# A helical minibinder against a Bacteroidales flavoprotein

A lone tyrosine stands out among the alanines and glutamates of a largely helical site on the target, a flavoprotein from Bacteroidales. A 68-residue minibinder lays two helices across this surface. All structures and outcomes described here come from computational prediction, and none from experiment.

Target sequence: MDGEHKQSNGLYDRLSRYDADEGVVIAYGSMYGNTEQMAEAIAAELSAQGIKNIVMHNVSKSHPSYIIADIFRYKGLIIGSPTYSNQIYPEIESLLSKILVRELKGRYLGYFGSFTWAGAAVKRLAEFAEKSKFELVGDPVEMKQAMTELNYVQSENLARAMSDRLKKDR

Starting binder: MTQLEQHQEILRRLLRFIAEFEEEAAYYAPRASSSSFAAELLAEYEMKDRIFQRYARRAIRLIEEELQ

This is the structural model for those sequences.
């Protein structure tokens, strides 16, 4: 009976929430390198904290299907975006929509962004965090134009918060 | 990916950024005395170089620990 979907779907939904692997997907958009550099700082700290599965995706270079597959595989998700034309980076917006449509659950979320005039990227990411119902870790990081030394400290703190949360599930 | 392989990949990417920051700093250094814009960029790249070098030295120690 193909009509066992209801019961099978409920079982698979529960299993998928508990079957995600320890790891972090870092998905970022970058125009001038600053969000990429923050993503690298985060990855370096996660690695130093003993996280083995750290997957980096530049959303302009990785096909969205690969990014989504990794987001479904790993418990941790960190999303970074510049502000472009007073809006979040378009490929990041597209990714957020794809995540929401799939109603994924049971993920730990951190985010960061940059701006020149207004912090549209971080504002949009905060709206996504609310809609997704993912568990937010750490404090979001917001850069004005280029990273400062404080922003690097903030990125390290975000990475440590994510690592700490993942380790609680061990 | 093993922890060793992860540390090695992190180090490889850090070294690429360090090389970029040092090239940019070298470009702006001779211009910094006559241009405030160049002086600001020099300071930015020197700061990033310092931070990424710290991350790279940590990655090297972690690789050495994995290799024992």
């Amino acid at each position: 009976m193909d009509g066992e979907h209801k019961q099978s779907n409920g079982l698979y939904d529960r299993l998928s929430r508990y079957d995600a692997d320890e790891g972090v997907v870092i998905a970022y958009g970058s125009m001038y390198g600053n969000t990429e550099q923050m993503a690298e700082a985060i990855a370096a700290e996660l690695s130093a904290q003993g996280i083995k599965n750290i997957v980096m995706h530049n959303v302009s270079k990785s096909h969205p299907s690969y990014i989504i597959a990794d987001i479904f595989r790993y418990k941790g998700l960190i999303i970074g975006s510049p502000t472009y034309s007073n809006q979040i980076y378009p490929e990041i917006e597209s990714l957020l929509s794809k995540i929401l449509v799939r109603e994924l659950k049971g993920r730990y979320l951190g985010y960061f962004g940059s701006f020149t005039w207004a912090g549209a990227a971080v504002k949009r990411l905060a709206e996504f965090a609310e809609k997704s119902k993912f568990e937010l870790v750490g404090d979001p990081v917001e850069m004005k134009q280029a990273m400062t030394e404080l922003n690097y400290v903030q990125s390290e703190n975000l990475a440590r918060a994510m690592s700490d949360r993942l380790k609680k599930d061990r | 990916m093993t922890q060793l392989e992860q540390h090695q990949e992190i180090l490889r990417r850090l070294l690429r950024f360090i090389a970029e920051f040092e090239e940019e700093a070298a470009y702006y250094a001779p211009r910094a005395s006559s241009s405030s814009f160049a002086a600001e960029l020099l300071a930015e790249y020197e700061m990033k170089d310092r931070i990424f070098q710290r991350y790279a030295r940590r990655a090297i120690r972690l690789i050495e620990e994995e290799l024992q």

Each mutant is made from, and compared with, the incumbent, meaning the best design so far. Mutations are always in the binder.

## The loop after target Ser47

The first mutant is p.Gln3Tyr/p.Ser33Gly. Binder Gln3, early in helix 1, rests against target Gly50 and Lys52, while Ser33, in the binder's loop, has no steady partner. The pair ranks far higher and becomes the incumbent. Tyr3 keeps those contacts and hydrogen-bonds to the target backbone at Ser47 and Gly50, and binder Gln6 rearranges its hydrogen bonds. Gly33 stays out of the interface, but neither mutation can be credited alone.

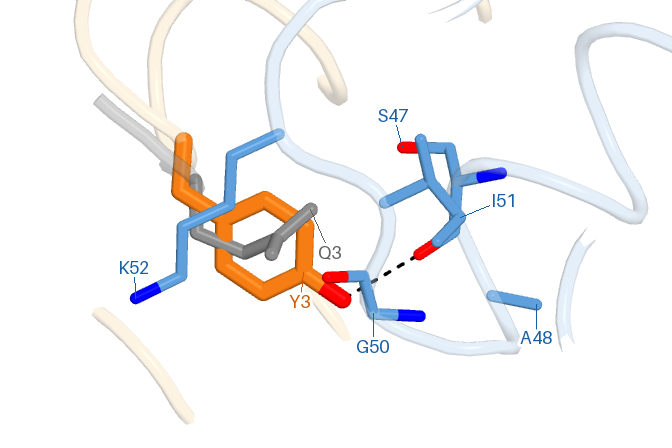
Binder p.Gln3Tyr beside target Ser47, Gly50 and Lys52, with the old side chain gray, the new one orange and target residues blue. The close-ups each come from a single predicted structure, whose polar contacts are dashed; a bond that most other predictions lack is treated as absent in the text.

In p.Gln6Tyr/p.Arg54Lys, the outgoing glutamine hydrogen-bonds to target Ser47 and the backbone of Ile51 and Ile54, and the arginine pairs with target Glu156. The mutant underperforms badly in silico. Lys54 preserves the salt bridge, whereas Tyr6 merely leans on target Ile54, so the lost hydrogen bonds are the likelier cause.

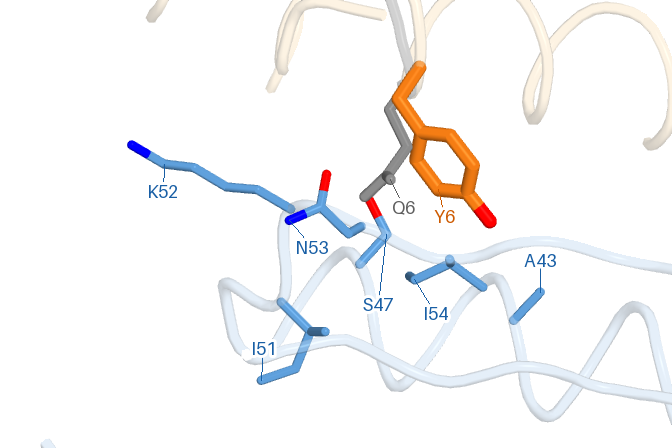
Binder p.Gln6Tyr near target Ser47, Ile51 and Ile54.

## Helix 2 over target Ala48 and Tyr152

Binder Leu62 lies against target Ala48, and p.Leu62Ile moves its branch point toward the backbone. The ranking hardly moves, and the incumbent stays. Ile62 covers the same alanine, suggesting that either aliphatic shape suits this small methyl group.

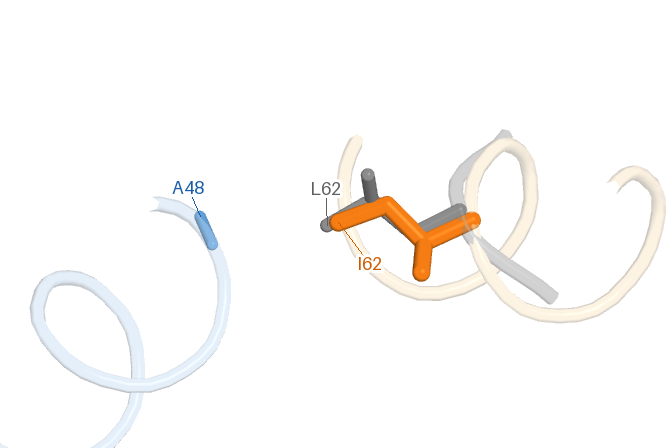
Binder p.Leu62Ile beside target Ala48.

Next, p.Met47Ala/p.Ile51Tyr alters two residues that touch target Glu149 and Tyr152, with the methionine also reaching Thr148. This mutant ranks about level and is set aside. Ala47 loses steady contact, while Tyr51 keeps both of the isoleucine's partners. Either the methionine contributes little or the larger ring compensates for it.

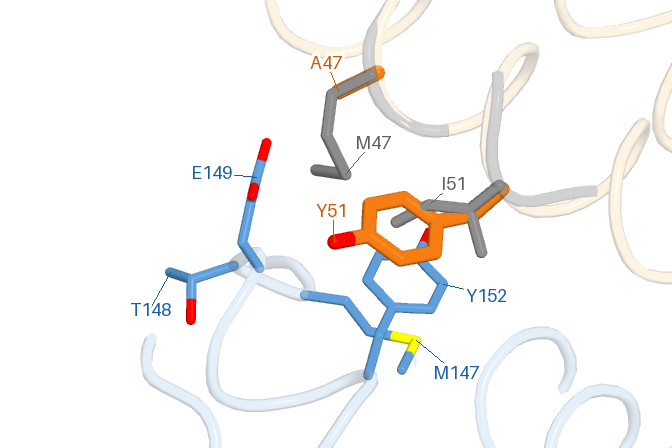
Binder p.Met47Ala/p.Ile51Tyr with target Thr148, Glu149 and Tyr152.

## Helix 1 between target Lys52 and Glu40

The mutant p.Tyr3Ile/p.Glu44Thr replaces the tyrosine bonded to the target backbone and a glutamate that touches target Ala146. It ranks far lower. The binder can no longer be placed with confidence, so there are no reliable contacts to explain the fall.

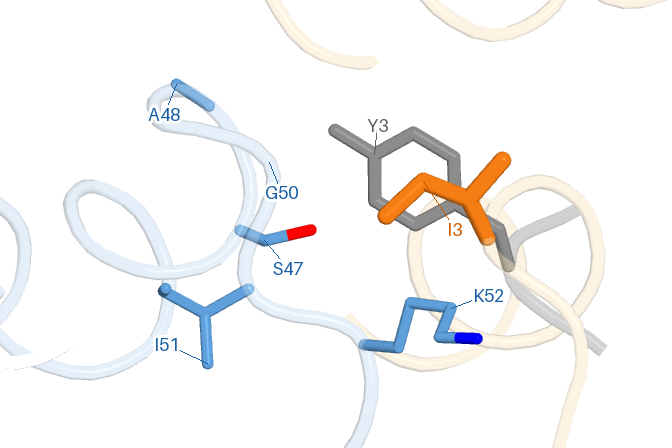
Binder p.Tyr3Ile with target Ser47, Gly50 and Lys52.

In p.Phe17Leu/p.Glu46Arg, the original phenylalanine spans target Glu36, Gln37 and Glu40, and the glutamate has no lasting contact. The pair outperforms the incumbent in silico and is carried forward. Leu17 touches target Glu40, and Arg46 finds no steady partner. A smaller side chain may fit this polar patch better, or the charge reversal may complement an acidic target.

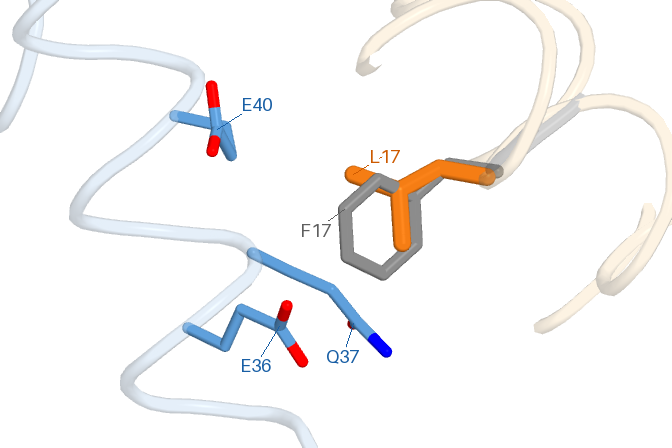
Binder p.Phe17Leu facing target Glu36, Gln37 and Glu40.

With p.Tyr3Phe/p.Leu14Arg, the tyrosine bonded to the backbone of target Ser47 and Gly50 loses its hydroxyl, and a leucine that grazes target Ala44 gives way to a charged residue. This is expected to hurt greatly. Phe3 retains only target Lys52, Arg14 presses on target Ala44, and binder Gln6 loses two hydrogen bonds. Both the missing bonds and a charge on a nonpolar surface could contribute.

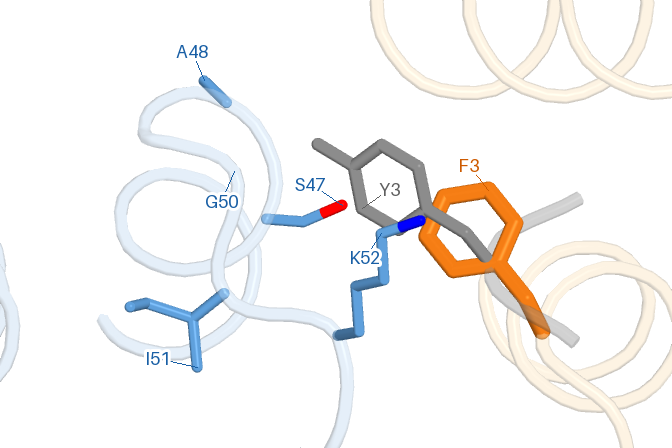
Binder p.Tyr3Phe beside target Ser47, Gly50 and Lys52.

The single mutation p.Tyr3Glu puts an acid in place of the ring lying over target Gly50 and Lys52. It ranks lower. Glu3 only brushes the lysine and forms no salt bridge, and binder Gln6 loses its bond to target Ser47. The glutamate apparently gives up the tyrosine's contacts without finding a partner for its charge.

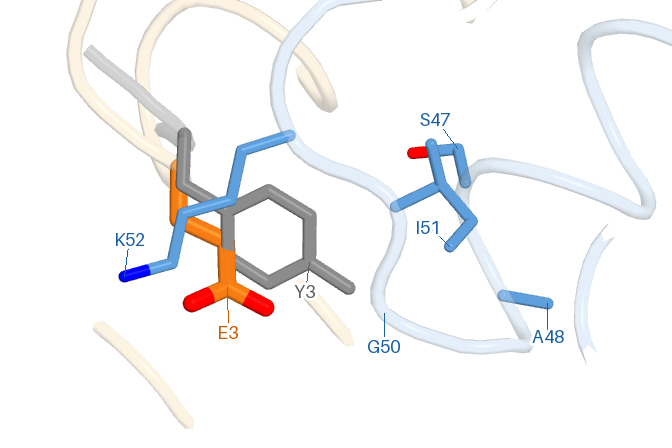
Binder p.Tyr3Glu near target Gly50 and Lys52.

Both binder residues that hydrogen-bond to the backbone around this target loop change in p.Tyr3Ser/p.Gln6Ile. The outcome is roughly neutral, and the incumbent remains. Ser3 scarcely reaches target Lys52 and Ile6 rests on target Ile54, while binder Ile10 and Leu14 gain contacts along target Ala43, Ala44 and Ser47. That extra packing may offset the lost hydrogen bonds.

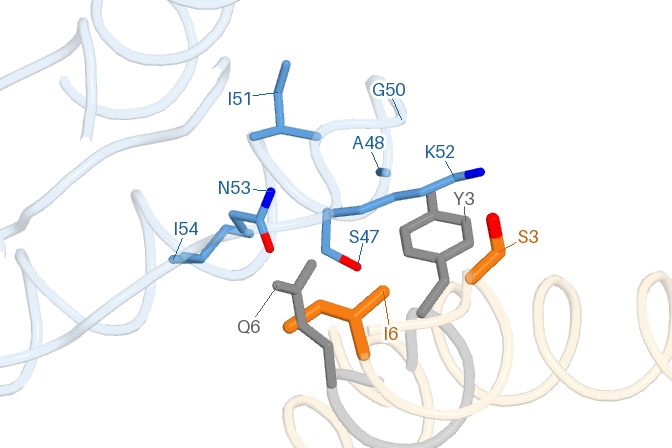
Binder p.Tyr3Ser/p.Gln6Ile with target Ser47, Lys52 and Ile54.

## The acidic side chains of target Glu40 and Glu149

Binder Arg13 forms a salt bridge with target Glu40, and p.Arg13Phe/p.Leu62Ile replaces it along with the leucine on target Ala48. In silico, the mutant underperforms by a wide margin. Phe13 still touches the glutamate but cannot balance its charge, and Ile62 keeps the alanine contact. Since p.Leu62Ile alone is neutral in an earlier design, the broken salt bridge is the probable cause.

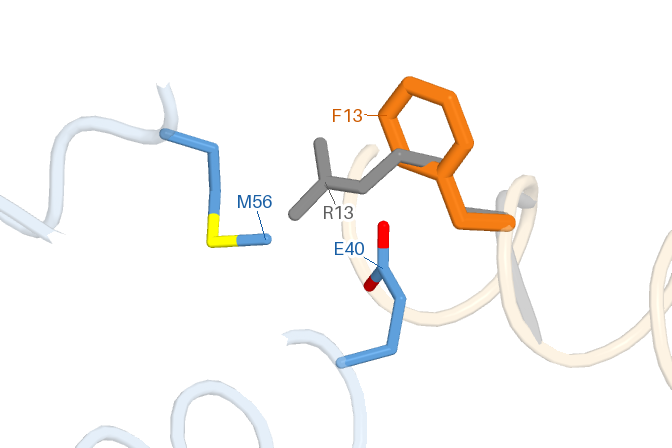
Binder p.Arg13Phe beside target Glu40 and Met56.

Two aromatic rings enter with p.Ile10Tyr/p.Arg13Tyr, where the isoleucine sits on target Ala44 and the arginine pairs with target Glu40. The design ranks far lower, and its placement on the target becomes uncertain. Crowding and the loss of the charge pair are plausible reasons, though no dependable contacts support either.

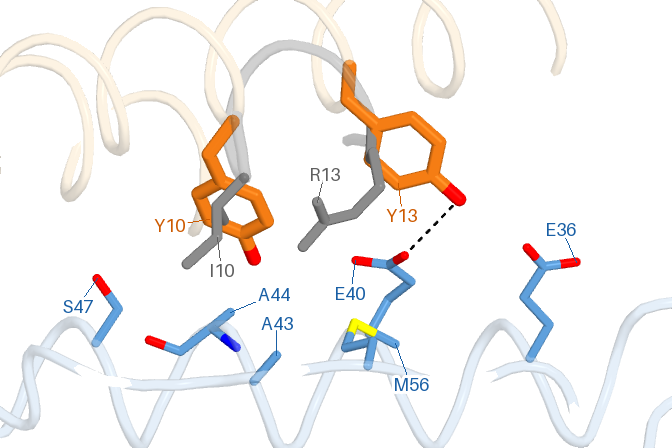
Binder p.Ile10Tyr/p.Arg13Tyr with target Glu40, Ala43 and Ala44.

On helix 2, p.Arg50Pro exchanges the arginine that bridges to target Glu149. The mutation is expected to hurt. Pro50 makes no steady contact, and because proline lacks the backbone amide hydrogen that a helix uses, it may disturb the helix as well as removing the salt bridge.

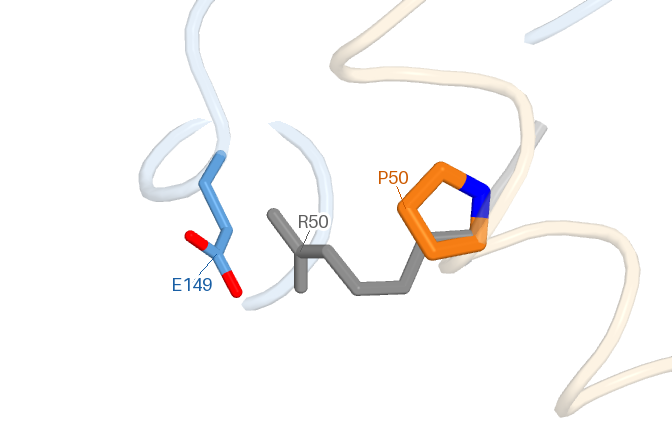
Binder p.Arg50Pro opposite target Glu149.

## The helical face around target Ala44

The mutation p.Ala59Gln lengthens a helix 2 residue that has no regular contact with the target. It ranks higher and becomes the incumbent. Gln59 hydrogen-bonds to target Ser47, which binder Gln6 releases, and binder Leu14 and Tyr55 settle onto target Ala44. Glutamine seems to supply the reach and polarity needed to engage the serine from this helix.

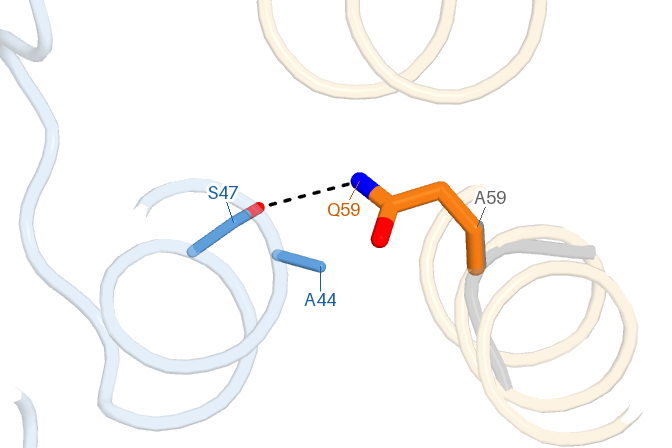
Binder p.Ala59Gln near target Ala44 and Ser47.

Next door, p.Arg58Val replaces an arginine that pairs with target Glu45, bonds to the backbone of Ala44 and touches Ala48. The ranking is essentially unchanged, and the mutation is not kept. Val58 only skims target Ala48, while binder Gln6 gains a bond to the backbone of target Asn53. The contacts do not explain why so much can be lost so cheaply.

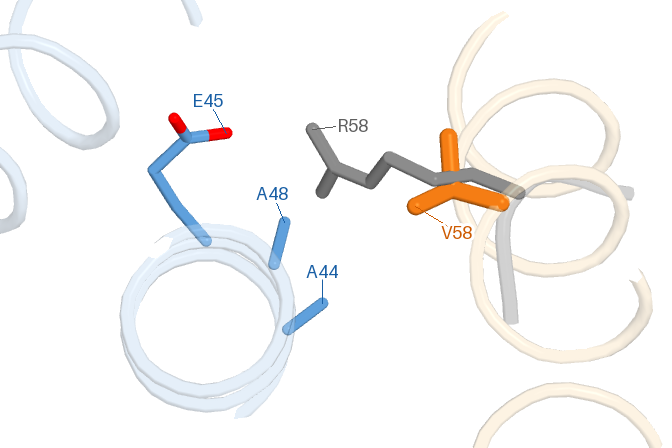
Binder p.Arg58Val with target Ala44, Glu45 and Ala48.

## The flanks at target Lys52 and Tyr152

In p.Tyr3Asp/p.Phe52Ile, one departing ring lies on the target loop and the other touches target Gln37 and Tyr152. The mutant roughly ties with the incumbent, which stays. Asp3 forms a salt bridge with target Lys52, and binder Ile52 keeps only the Tyr152 contact. The new charge pair may make up for reduced packing.

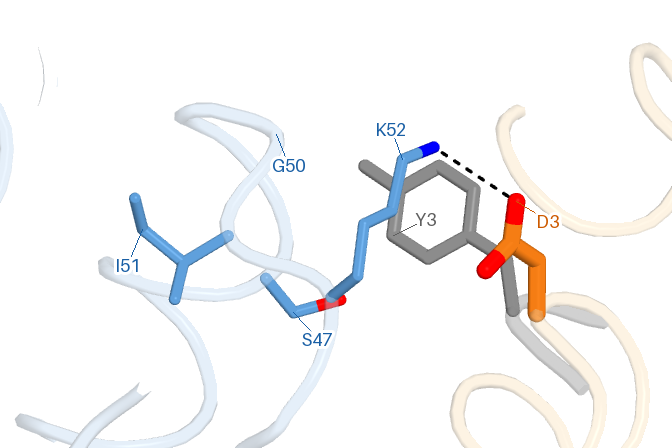
Binder p.Tyr3Asp beside target Ser47, Gly50 and Lys52.

The mutant p.Phe21Gln/p.Tyr55Asn turns two rings into amides. Binder Phe21 meets target Gln37, and Tyr55 covers target Ala41 and Ala44 while bonding to Glu156. The change is expected neither to help nor to hurt, and is not adopted. Gln21 makes only glancing contact and Asn55 retains just target Ala44, so these rings may matter less than their contacts suggest.

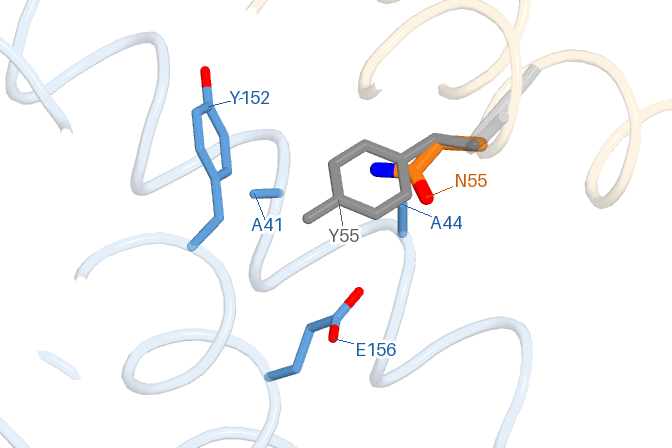
Binder p.Tyr55Asn with target Ala41, Ala44, Tyr152 and Glu156.

The reversion p.Tyr3Gln removes the ring that touches target Gly50 and Lys52 and bonds to the backbone of Ser47. It ranks about the same, and Tyr3 is retained. Gln3 contacts only the lysine. The tyrosine thus looks dispensable in this background, perhaps because later mutations support the interface, or because binder Gly33 supplies part of the first gain.

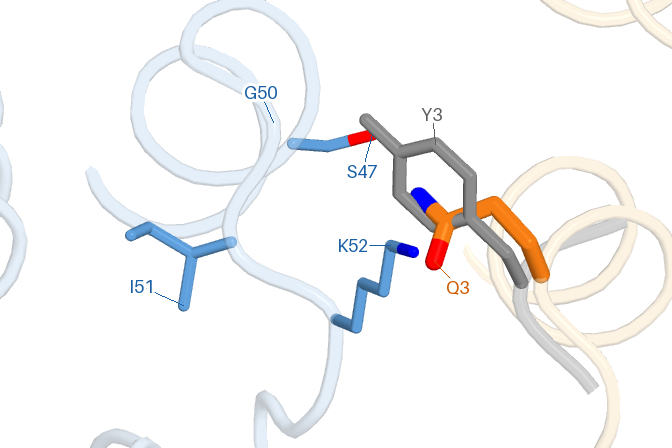
Binder p.Tyr3Gln near target Ser47, Gly50 and Lys52.

In p.Gln6His/p.Phe21Gln, the old glutamine bonds to the backbone of target Ile51 and Ile54, and the phenylalanine rests on target Gln37. This pair underperforms in silico. His6 bonds to the backbone of target Lys52 instead, Gln21 hardly reaches its partner, and binder Tyr3 loses its hydrogen bond. Since p.Phe21Gln also occurs in a neutral mutant, a poorer fit of histidine is the likelier explanation.

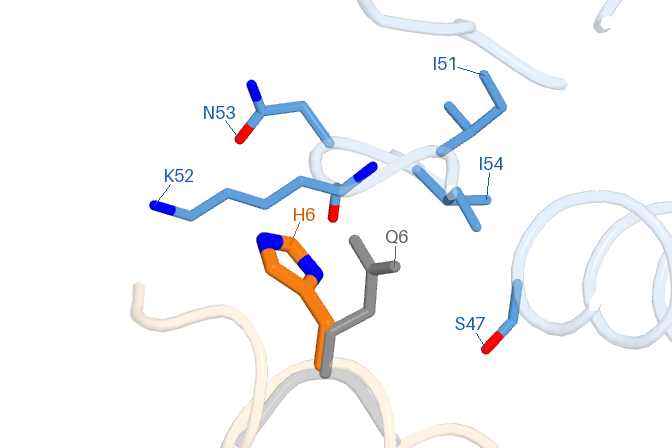
Binder p.Gln6His beside target Ile51, Lys52 and Ile54.

Two leucines arrive with p.Met47Leu/p.Arg58Leu, replacing the methionine on target Thr148 and Tyr152 and the arginine paired with target Glu45. The result ranks lower. Leu47 shifts to target Glu149, Leu58 keeps only target Ala48, and binder Lys48 and Ile51 each lose a contact. Other mutants tolerate losing either original side chain, so leucine's shape or the combined loss may be responsible.

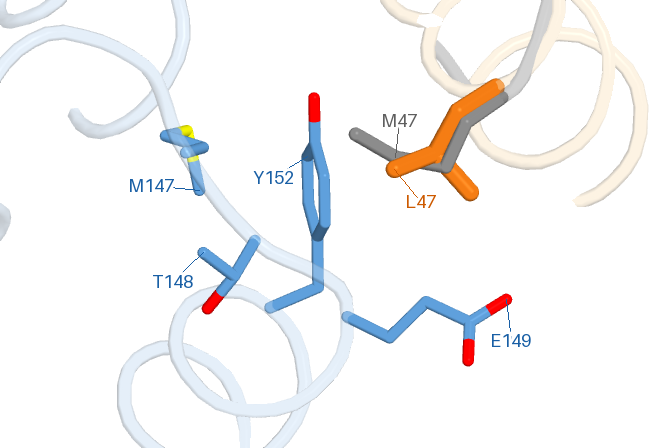
Binder p.Met47Leu with target Thr148, Glu149 and Tyr152.

## The whole interface

The best design overall is p.Gln3Tyr/p.Phe17Leu/p.Ser33Gly/p.Glu46Arg/p.Ala59Gln. It ranks far higher than the start, and its interface is predicted with confidence.

Final binder: MTYLEQHQEILRRLLRLIAEFEEEAAYYAPRAGSSSFAAELLAEYRMKDRIFQRYARRQIRLIEEELQ

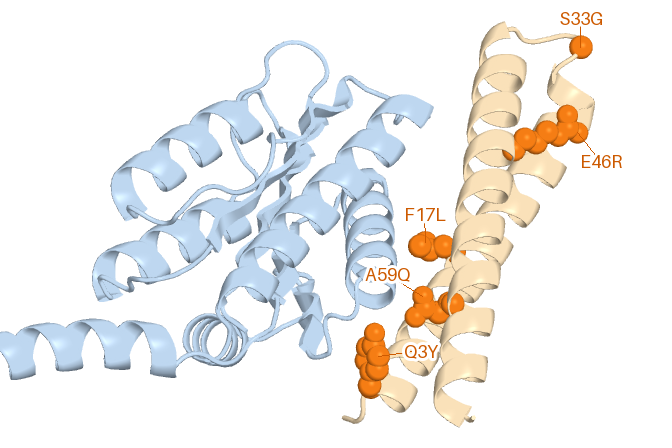
The final complex, with the target pale blue, the binder pale orange and side chains that differ from the start shown as orange spheres.

The predictions favor a binder that covers the target's alanines and meets the surrounding polar groups with matching partners. The clearest preferences are for arginine at binder positions 13 and 50, opposite target Glu40 and Glu149, and glutamine at 59, reaching target Ser47. Glutamine at binder position 6 suits the exposed backbone of the target loop, although isoleucine is tolerated alongside Ser3. Aliphatic residues at binder positions 10 and 14 cover target Ala44, and Leu17 is favored in combination with Arg46.

Binder position 3 depends on context: tyrosine makes the most extensive contacts, but glutamine does about as well in the final design. Positions 21, 47, 51, 52, 55, 58 and 62 each accept a substitution in at least one mutant.

The predictions disfavor glutamate at binder position 3 and proline at 50. On the less direct evidence of paired mutations, they also argue against aromatic rings at 6, 10 or 13, isoleucine or phenylalanine at 3, arginine at 14, and leucines at 47 and 58 together.